The target was a DUF7455 domain-containing protein from the Terrabacteria group.

Target sequence: MSMTTTHSPSETATAPELSSLDRCDSCGAQAYVRVRLQSGELFFCGHHASEVKLALAETAMEWLDETDRLIADESI

Starting nanobody, numbered sequentially along the chain: QVQLVETGGGLVQAGGSLRLSCATSGFLDDSLRLGWYRQAPGKERELVASIFLLDLAMYADSVKGRFTISRDNAKNTISLEMNSLKPDDTAVYYCNIRSLLNRRDENWGQGTQVTVSS

Backbone model:
Amino acid sequence: MSMTTTHSPSETATAPELSSLDRCDSCGAQAYVRVRLQSGELFFCGHHASEVKLALAETAMEWLDETDRLIADESI
Amino acid sequence: QVQLVETGGGLVQAGGSLRLSCATSGFLDDSLRLGWYRQAPGKERELVASIFLLDLAMYADSVKGRFTISRDNAKNTISLEMNSLKPDDTAVYYCNIRSLLNRRDENWGQGTQVTVSS
Repeated sequence: MSMTTTHSPSETATAPELSSLDRCDSCGAQAYVRVRLQSGELFFCGHHASEVKLALAETAMEWLDETDRLIADESI
Repeated sequence: QVQLVETGGGLVQAGGSLRLSCATSGFLDDSLRLGWYRQAPGKERELVASIFLLDLAMYADSVKGRFTISRDNAKNTISLEMNSLKPDDTAVYYCNIRSLLNRRDENWGQGTQVTVSS
């Protein structure tokens, strides 16, 4: 598969940390959110990230949200 | 390396109930994602229920309100209580454990058949 998930000409400071290999821990779809916990990491699609946000609010040490890429991926 | 053994599958009429159990050889803790998957003939394997952080349960829309995942750390078991079963629930059901610390550490059972007759 030769498809690129990033586009070089307009990219600025940071490349995406999440790829199509990262799968939602709730449904198996592509993950766009990673939550770092003391016990490890959880990955979520946009839908399931929104469902767990309140439940994980007090335990999450870091919340990486790349869901703005959903608009870019859909335009391909 | 964790070994997983599913039991509790079988033939049941629509509207009936079954309880699947998964015996594990290792301790269950909050570093693990515990799950039940199913695979129907001709379909891809799908996640139907999962537990994170020992108590946070999530479900596929198709089973919400009918299925309940649970765990018992004293017995090292993961369970799936299935109520109001439909023919569409017919599948091989697999128990799964994945490490949140090292996602390549993933273990699967051999599966147990659930058949729901109309």

Every structure and binding verdict here was a prediction drawn from a modeled interface, and none was measured.

## Mutant 1: position 98

With glutamine in place of Arg98, the binder's predicted affinity stayed about level. This CDR3 arginine had formed a salt bridge with target Asp25, which the neutral glutamine only grazed. However, the binder's Arg33 gained a salt bridge to the same aspartate, plausibly making up the loss. The starting design remained the incumbent.

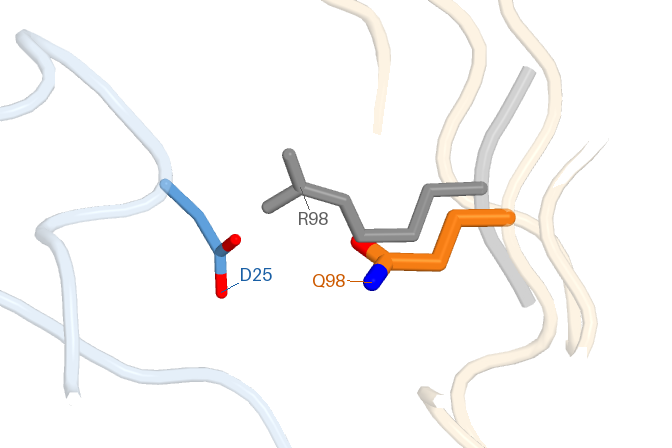
Glutamine in place of Arg98 beside target Asp25, with the old side chain gray, the new one orange and target residues blue. Only one of the repeated predictions is pictured each time, with dashes for its possible hydrogen bonds; a bond that most other predictions lack is treated as absent in the text.

## Mutant 2: positions 31 and 50

Introduced together, valine in place of Ser31 and glycine in place of Ser50 were a predicted setback for binding. Ser31 in CDR1 had only brushed target Ser39, and Ser50 in CDR2 had lain lightly against target Asp25 and Ser26. The mutant could not be placed reliably on the target, a result those faint contacts did not explain. Neither substitution was kept.

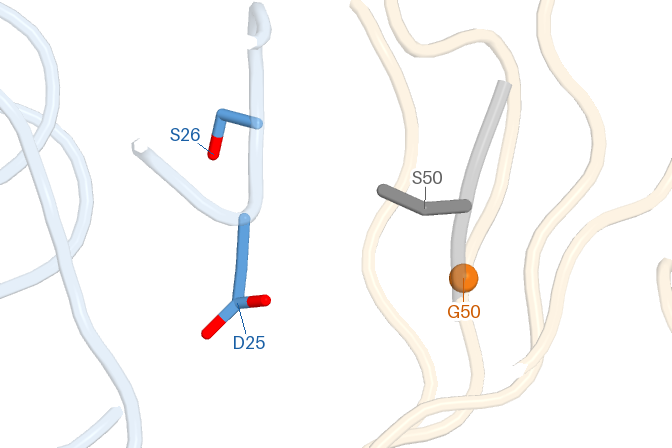
Glycine in place of Ser50, with target Asp25 and Ser26.

## Mutant 3: position 98

The modeled interaction benefited from leucine in place of Arg98. Leucine gave up the salt bridge and scarcely reached target Asp25. The binder's Arg33 traded its hydrogen bond to that residue's backbone for a salt bridge, framework Leu47 settled against the aspartate, and binder Leu101 lost contact with target Gly40.

Glutamine had produced the same new salt bridge without a gain, so the advantage may have come from the nonpolar side chain or subtler repacking. This mutant became the incumbent.

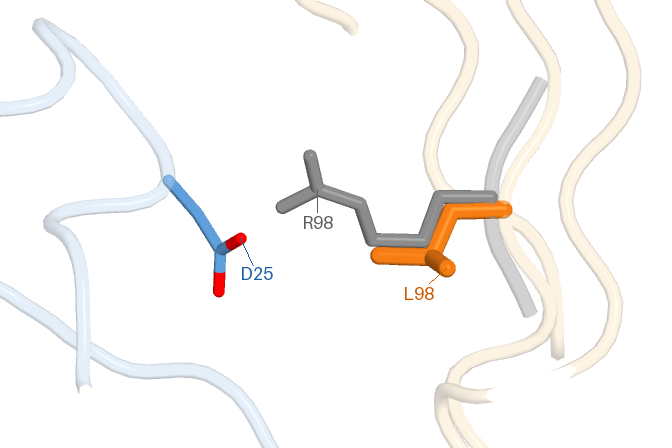
Leucine in place of Arg98, with target Asp25.

## Mutant 4: positions 58 and 101

With phenylalanine in place of Met58 and arginine in place of Leu101, the model said the nanobody bound better. In CDR2, phenylalanine kept methionine's partners: target Ser26 in a loop, and His48 and Val52 on a helix. A rigid aromatic ring may have filled that space well. In CDR3, Leu101 had rested on target Ser39, whereas arginine only skimmed Gln38, Ser39 and Gly40.

Elsewhere, binder Arg33 recovered its hydrogen bond to the Asp25 backbone, Leu47 left target Asp25 and Ser26, and Lys64 lost its salt bridge to target Glu51. Neither substitution could be credited alone, and both entered the incumbent.

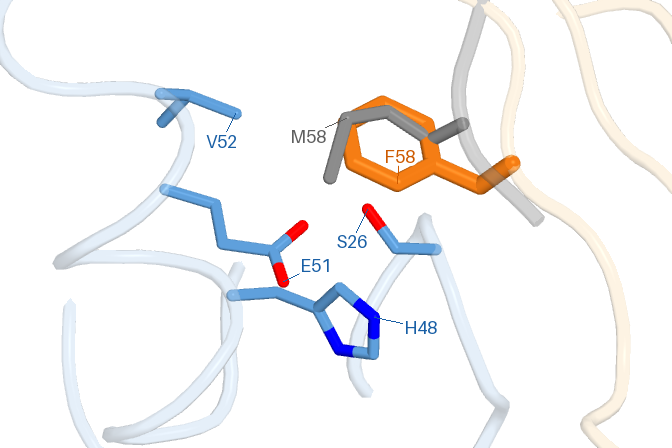
Phenylalanine in place of Met58, with target Ser26, His48, Glu51 and Val52.

## Mutant 5: positions 30 and 33

By the model's reckoning, asparagine in place of Asp30 with valine in place of Arg33 made a far weaker binder than the incumbent. In CDR1, Asp30 had made a backbone hydrogen bond with target Ser39, while Arg33 had lain against target Asp25 and bonded to its backbone. No dependable complex emerged. Valine lacks arginine's reach and side-chain hydrogen bond donors, making it the likelier cause, though the pairing left that unproven.

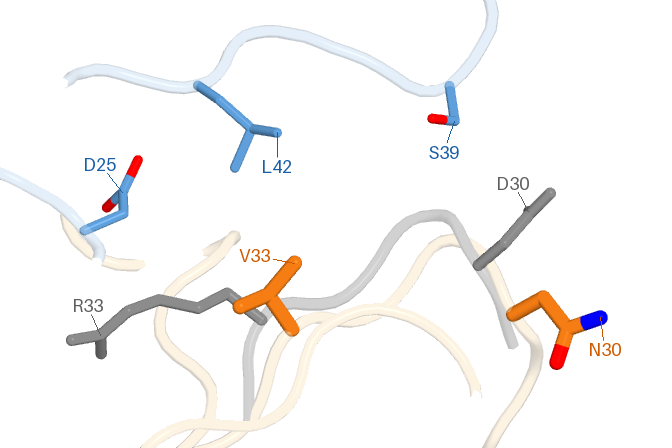
Valine in place of Arg33 and asparagine in place of Asp30, laid onto the earlier pose, with target Asp25, Ser39 and Leu42.

## Mutant 6: positions 31 and 101

With alanine in place of Ser31 and glycine in place of Arg101, the predicted grip was far looser than before. Both original residues had only skirted the target loop around Ser39, yet the model found no convincing arrangement. Glycine may have made CDR3 too flexible, but the contacts offered little explanation and the alanine could not be cleared.

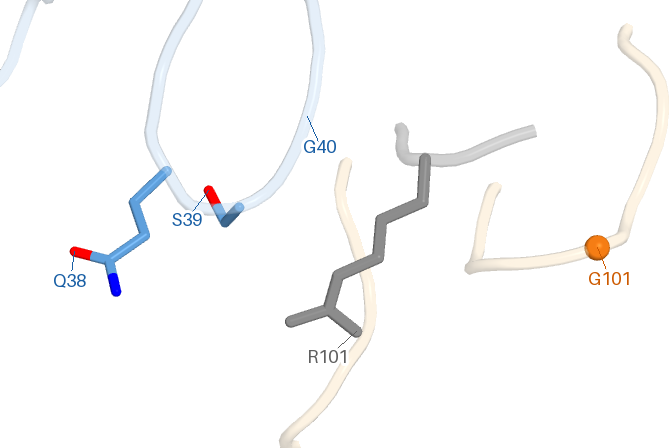
Glycine in place of Arg101, laid onto the earlier pose, with target Gln38, Ser39 and Gly40.

## Mutant 7: positions 52 and 100

Under tyrosine in place of Phe52 and tyrosine in place of Leu100, predicted affinity fell steeply. Phe52 in CDR2 had nestled against target Asp25, Leu42 and Phe44. Leu100 in CDR3 had covered target Gly40 and Leu42 while sharing a main-chain hydrogen bond with Glu41. The mutant's placement was uncertain. A hydroxyl is costly to bury without a partner, and either enlarged side chain might have crowded this largely nonpolar strand surface.

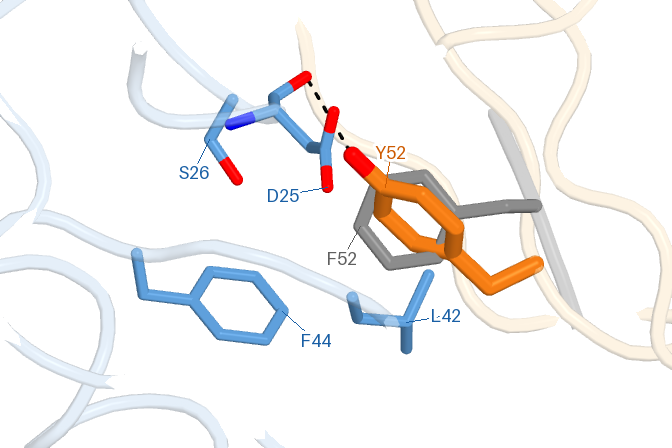
Tyrosine in place of Phe52, with target Asp25, Ser26, Leu42 and Phe44.

## Mutant 8: position 53

Arginine in place of Leu53 was a major setback for predicted binding. This CDR2 leucine had sat against target Leu37 and Leu42, and with arginine the model settled on no clear binding mode. A long, charged side chain was probably a poor match for a patch formed by leucines.

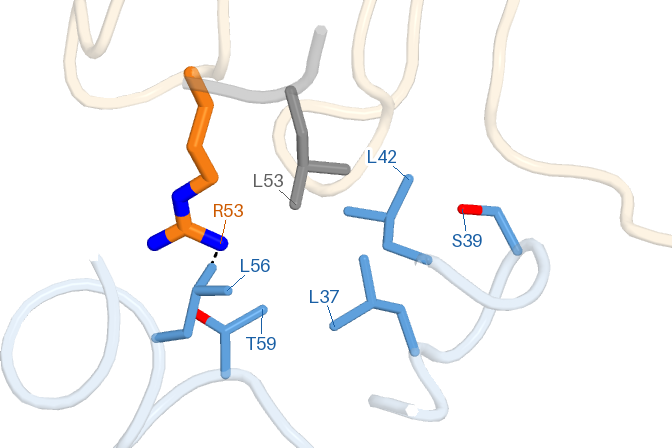
Arginine in place of Leu53, with target Leu37, Ser39, Leu42, Leu56 and Thr59.

## Mutant 9: position 54

The modeled interaction was essentially unaffected by threonine in place of Leu54. Neither side chain at this CDR2 position made lasting contact with the target, which probably explained the tolerance. Binder Ser50 gained a hydrogen bond to the backbone of target Ser26, and Arg101 came to rest on target Ser39, with no net benefit. The incumbent kept Leu54.

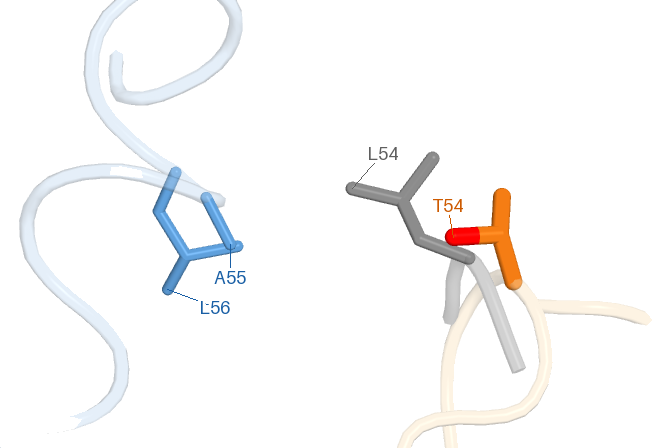
Threonine in place of Leu54, with target Ala55 and Leu56.

## Mutant 10: positions 58 and 101

With serine in place of Phe58 and tyrosine in place of Arg101, the forecast was much worse binding. Phe58 had spanned target Ser26, His48 and Val52, whereas Arg101 had been peripheral. No trustworthy complex was obtained. Serine was probably too small and polar to replace the ring, although the tyrosine may also have contributed.

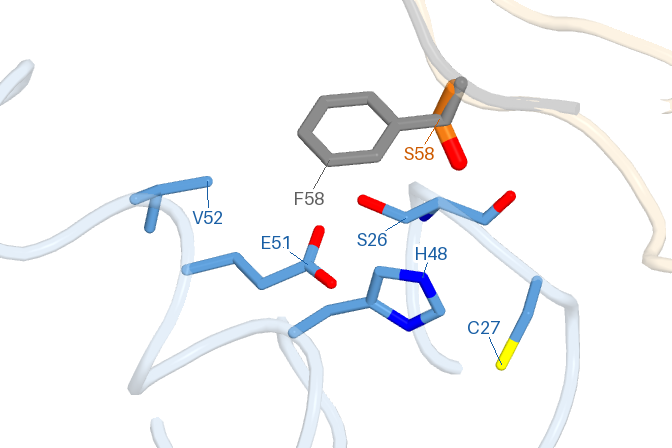
Serine in place of Phe58, laid onto the earlier pose, with target Ser26, Cys27, His48, Glu51 and Val52.

## Mutant 11: position 100

The model rated the mutant with proline in place of Leu100 a far weaker binder than the incumbent. Leucine's contacts with target Gly40 and Leu42 and its main-chain bond to Glu41 gave way to an uncertain placement. Proline restricts the backbone and has no amide hydrogen, so it plausibly spoiled both the pairing with the target strand and the side-chain fit.

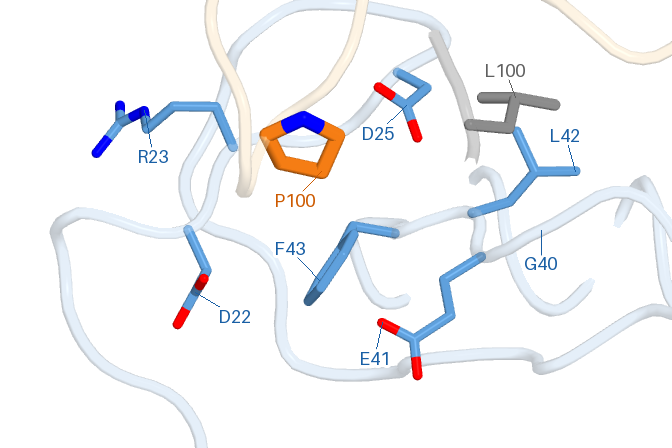
Proline in place of Leu100, laid onto the earlier pose, with target residues including Gly40, Glu41, Leu42 and Phe43.

## Mutant 12: position 56

With methionine in place of the binder's Leu56, the predicted grip was tighter than before. The CDR2 leucine had only grazed the target's own Leu56, whereas the longer, more flexible methionine lay against Val52 on the target helix.

Binder Ser50 also bonded to the backbone of target Ser26, and Arg101 met target Ser39. Both contacts had appeared with Thr54 without helping, so the new hydrophobic contact was the likelier source of the gain. This mutant became the incumbent.

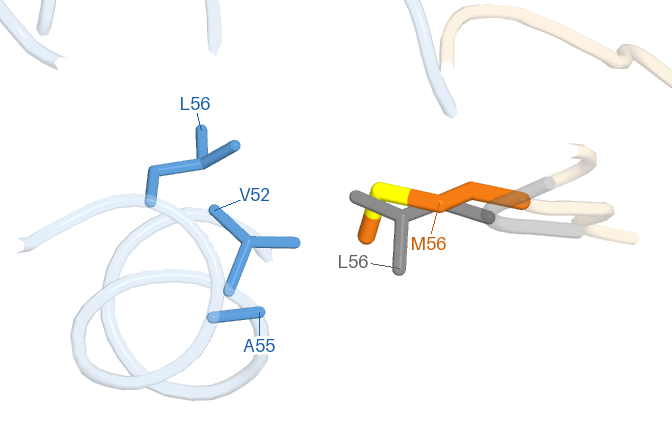
Methionine in place of binder Leu56, with target Val52, Ala55 and Leu56.

## Mutant 13: position 101

Under asparagine in place of Arg101, computed affinity dropped sharply. Arginine had leaned on target Ser39, and with asparagine no credible complex formed in the model. Since leucine had also served here, positive charge seemed unnecessary. Leucine and arginine both offer a stretch of aliphatic carbon that asparagine and glycine lack and that a tyrosine ring may imitate poorly.

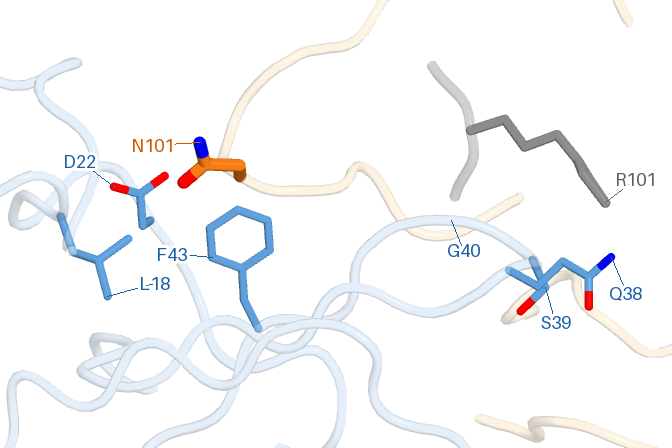
Asparagine in place of Arg101, laid onto the earlier pose, with target residues including Gln38, Ser39 and Gly40.

## Mutant 14: positions 58 and 100

Together, leucine in place of Phe58 and threonine in place of Leu100 set predicted binding far back. The mutant could not be positioned with any certainty. Leucine offered less reach across target Ser26, His48 and Val52, and the short, polar threonine less cover for target Gly40 and Leu42. Either loss might have been enough.

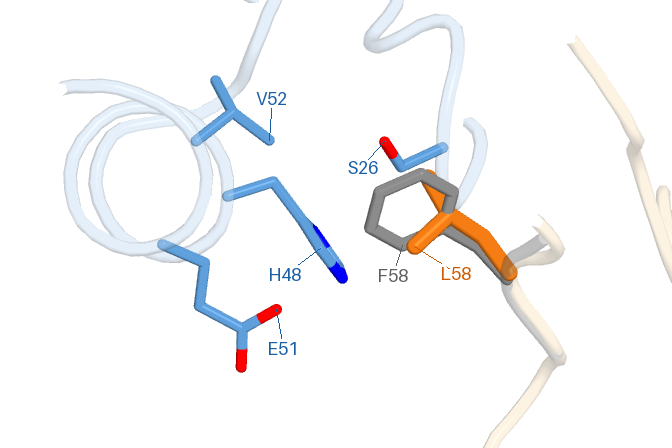
Leucine in place of Phe58, laid onto the earlier pose, with target Ser26, His48, Glu51 and Val52.

## Mutant 15: position 103

The modeled interaction suffered greatly with methionine in place of Arg103. This CDR3 arginine had formed a salt bridge with target Asp25, hydrogen-bonded to the Glu41 backbone and lain along Phe43. The mutant had no well-defined binding mode. Methionine could mimic the nonpolar stem but not the charged tip, suggesting that the polar bonds were what mattered.

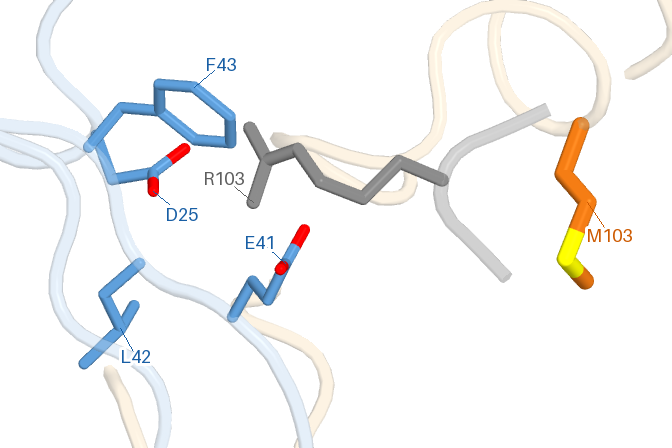
Methionine in place of Arg103, laid onto the earlier pose, with target Asp25, Glu41, Leu42 and Phe43.

## Mutant 16: position 53

With tryptophan in place of Leu53, the model expected much poorer binding. Leucine's fit against target Leu37 and Leu42 was replaced by no reliable arrangement. Tryptophan is largely hydrophobic, so greasiness alone did not seem sufficient. Taken with the arginine result, this suggested a site with little room for anything larger than leucine.

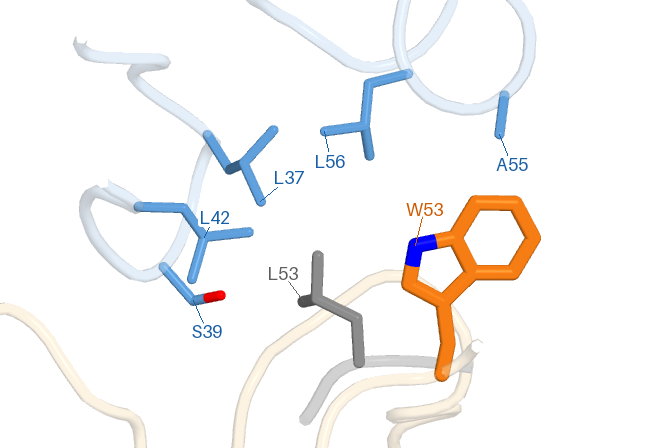
Tryptophan in place of Leu53, with target Leu37, Ser39, Leu42, Ala55 and Leu56.

## Mutant 17: position 100

By the model's estimate, arginine in place of Leu100 made a far weaker binder than the incumbent. Its placement on the target was unresolved. Arginine could in principle keep the main-chain bond to target Glu41, so the problem was probably a long, charged side chain over Gly40 and Leu42. Every replacement tried here, alone or paired, was consistent with a need for leucine's size and nonpolar shape.

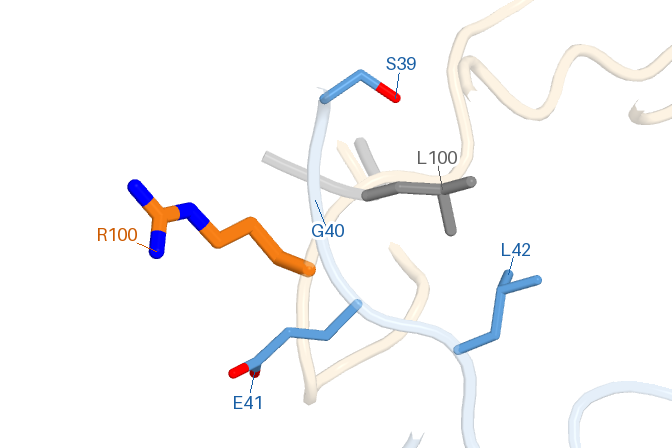
Arginine in place of Leu100, with target Ser39, Gly40, Glu41 and Leu42.

## The resulting design

The best design was mutant 12, with methionine in place of Leu56, phenylalanine in place of Met58, leucine in place of Arg98 and arginine in place of Leu101. It was predicted to bind far better than the starting nanobody, although its modeled interface was only moderately confident.

Final sequence: QVQLVETGGGLVQAGGSLRLSCATSGFLDDSLRLGWYRQAPGKERELVASIFLLDMAFYADSVKGRFTISRDNAKNTISLEMNSLKPDDTAVYYCNILSLRNRRDENWGQGTQVTVSS

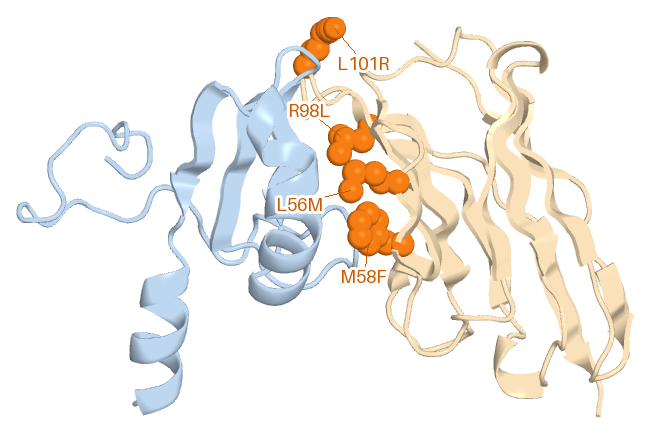
The whole final complex, with the target pale blue, the binder pale orange and side chains that differ from the start as orange spheres.

## What the target wanted

The predictions favored closely fitted nonpolar side chains over the target's strands: binder Phe52 on Leu42 and Phe44, Leu53 on Leu37 and Leu42, and Leu100 on Gly40 and Leu42, with its backbone free to pair with Glu41. Against the helix around target Val52, they favored a flexible methionine at binder position 56 and phenylalanine at 58, though the latter arrived only as part of a pair.

Around target Asp25, they favored arginine at binder position 103 and probably 33, with Ser50 bonding to the backbone of target Asp25 and Ser26. Position 98 did better with leucine than with a further arginine. Position 101 accepted leucine or arginine beside target Ser39, and position 54 tolerated threonine.

The changes to avoid, by these predictions, were bulk or charge at binder position 53, proline or arginine at 100, asparagine at 101 and loss of the charge at 103. Smaller residues at 58, tyrosine at 52 and changes at 30, 31, 33 and 50 also looked risky, but were tested only in pairs.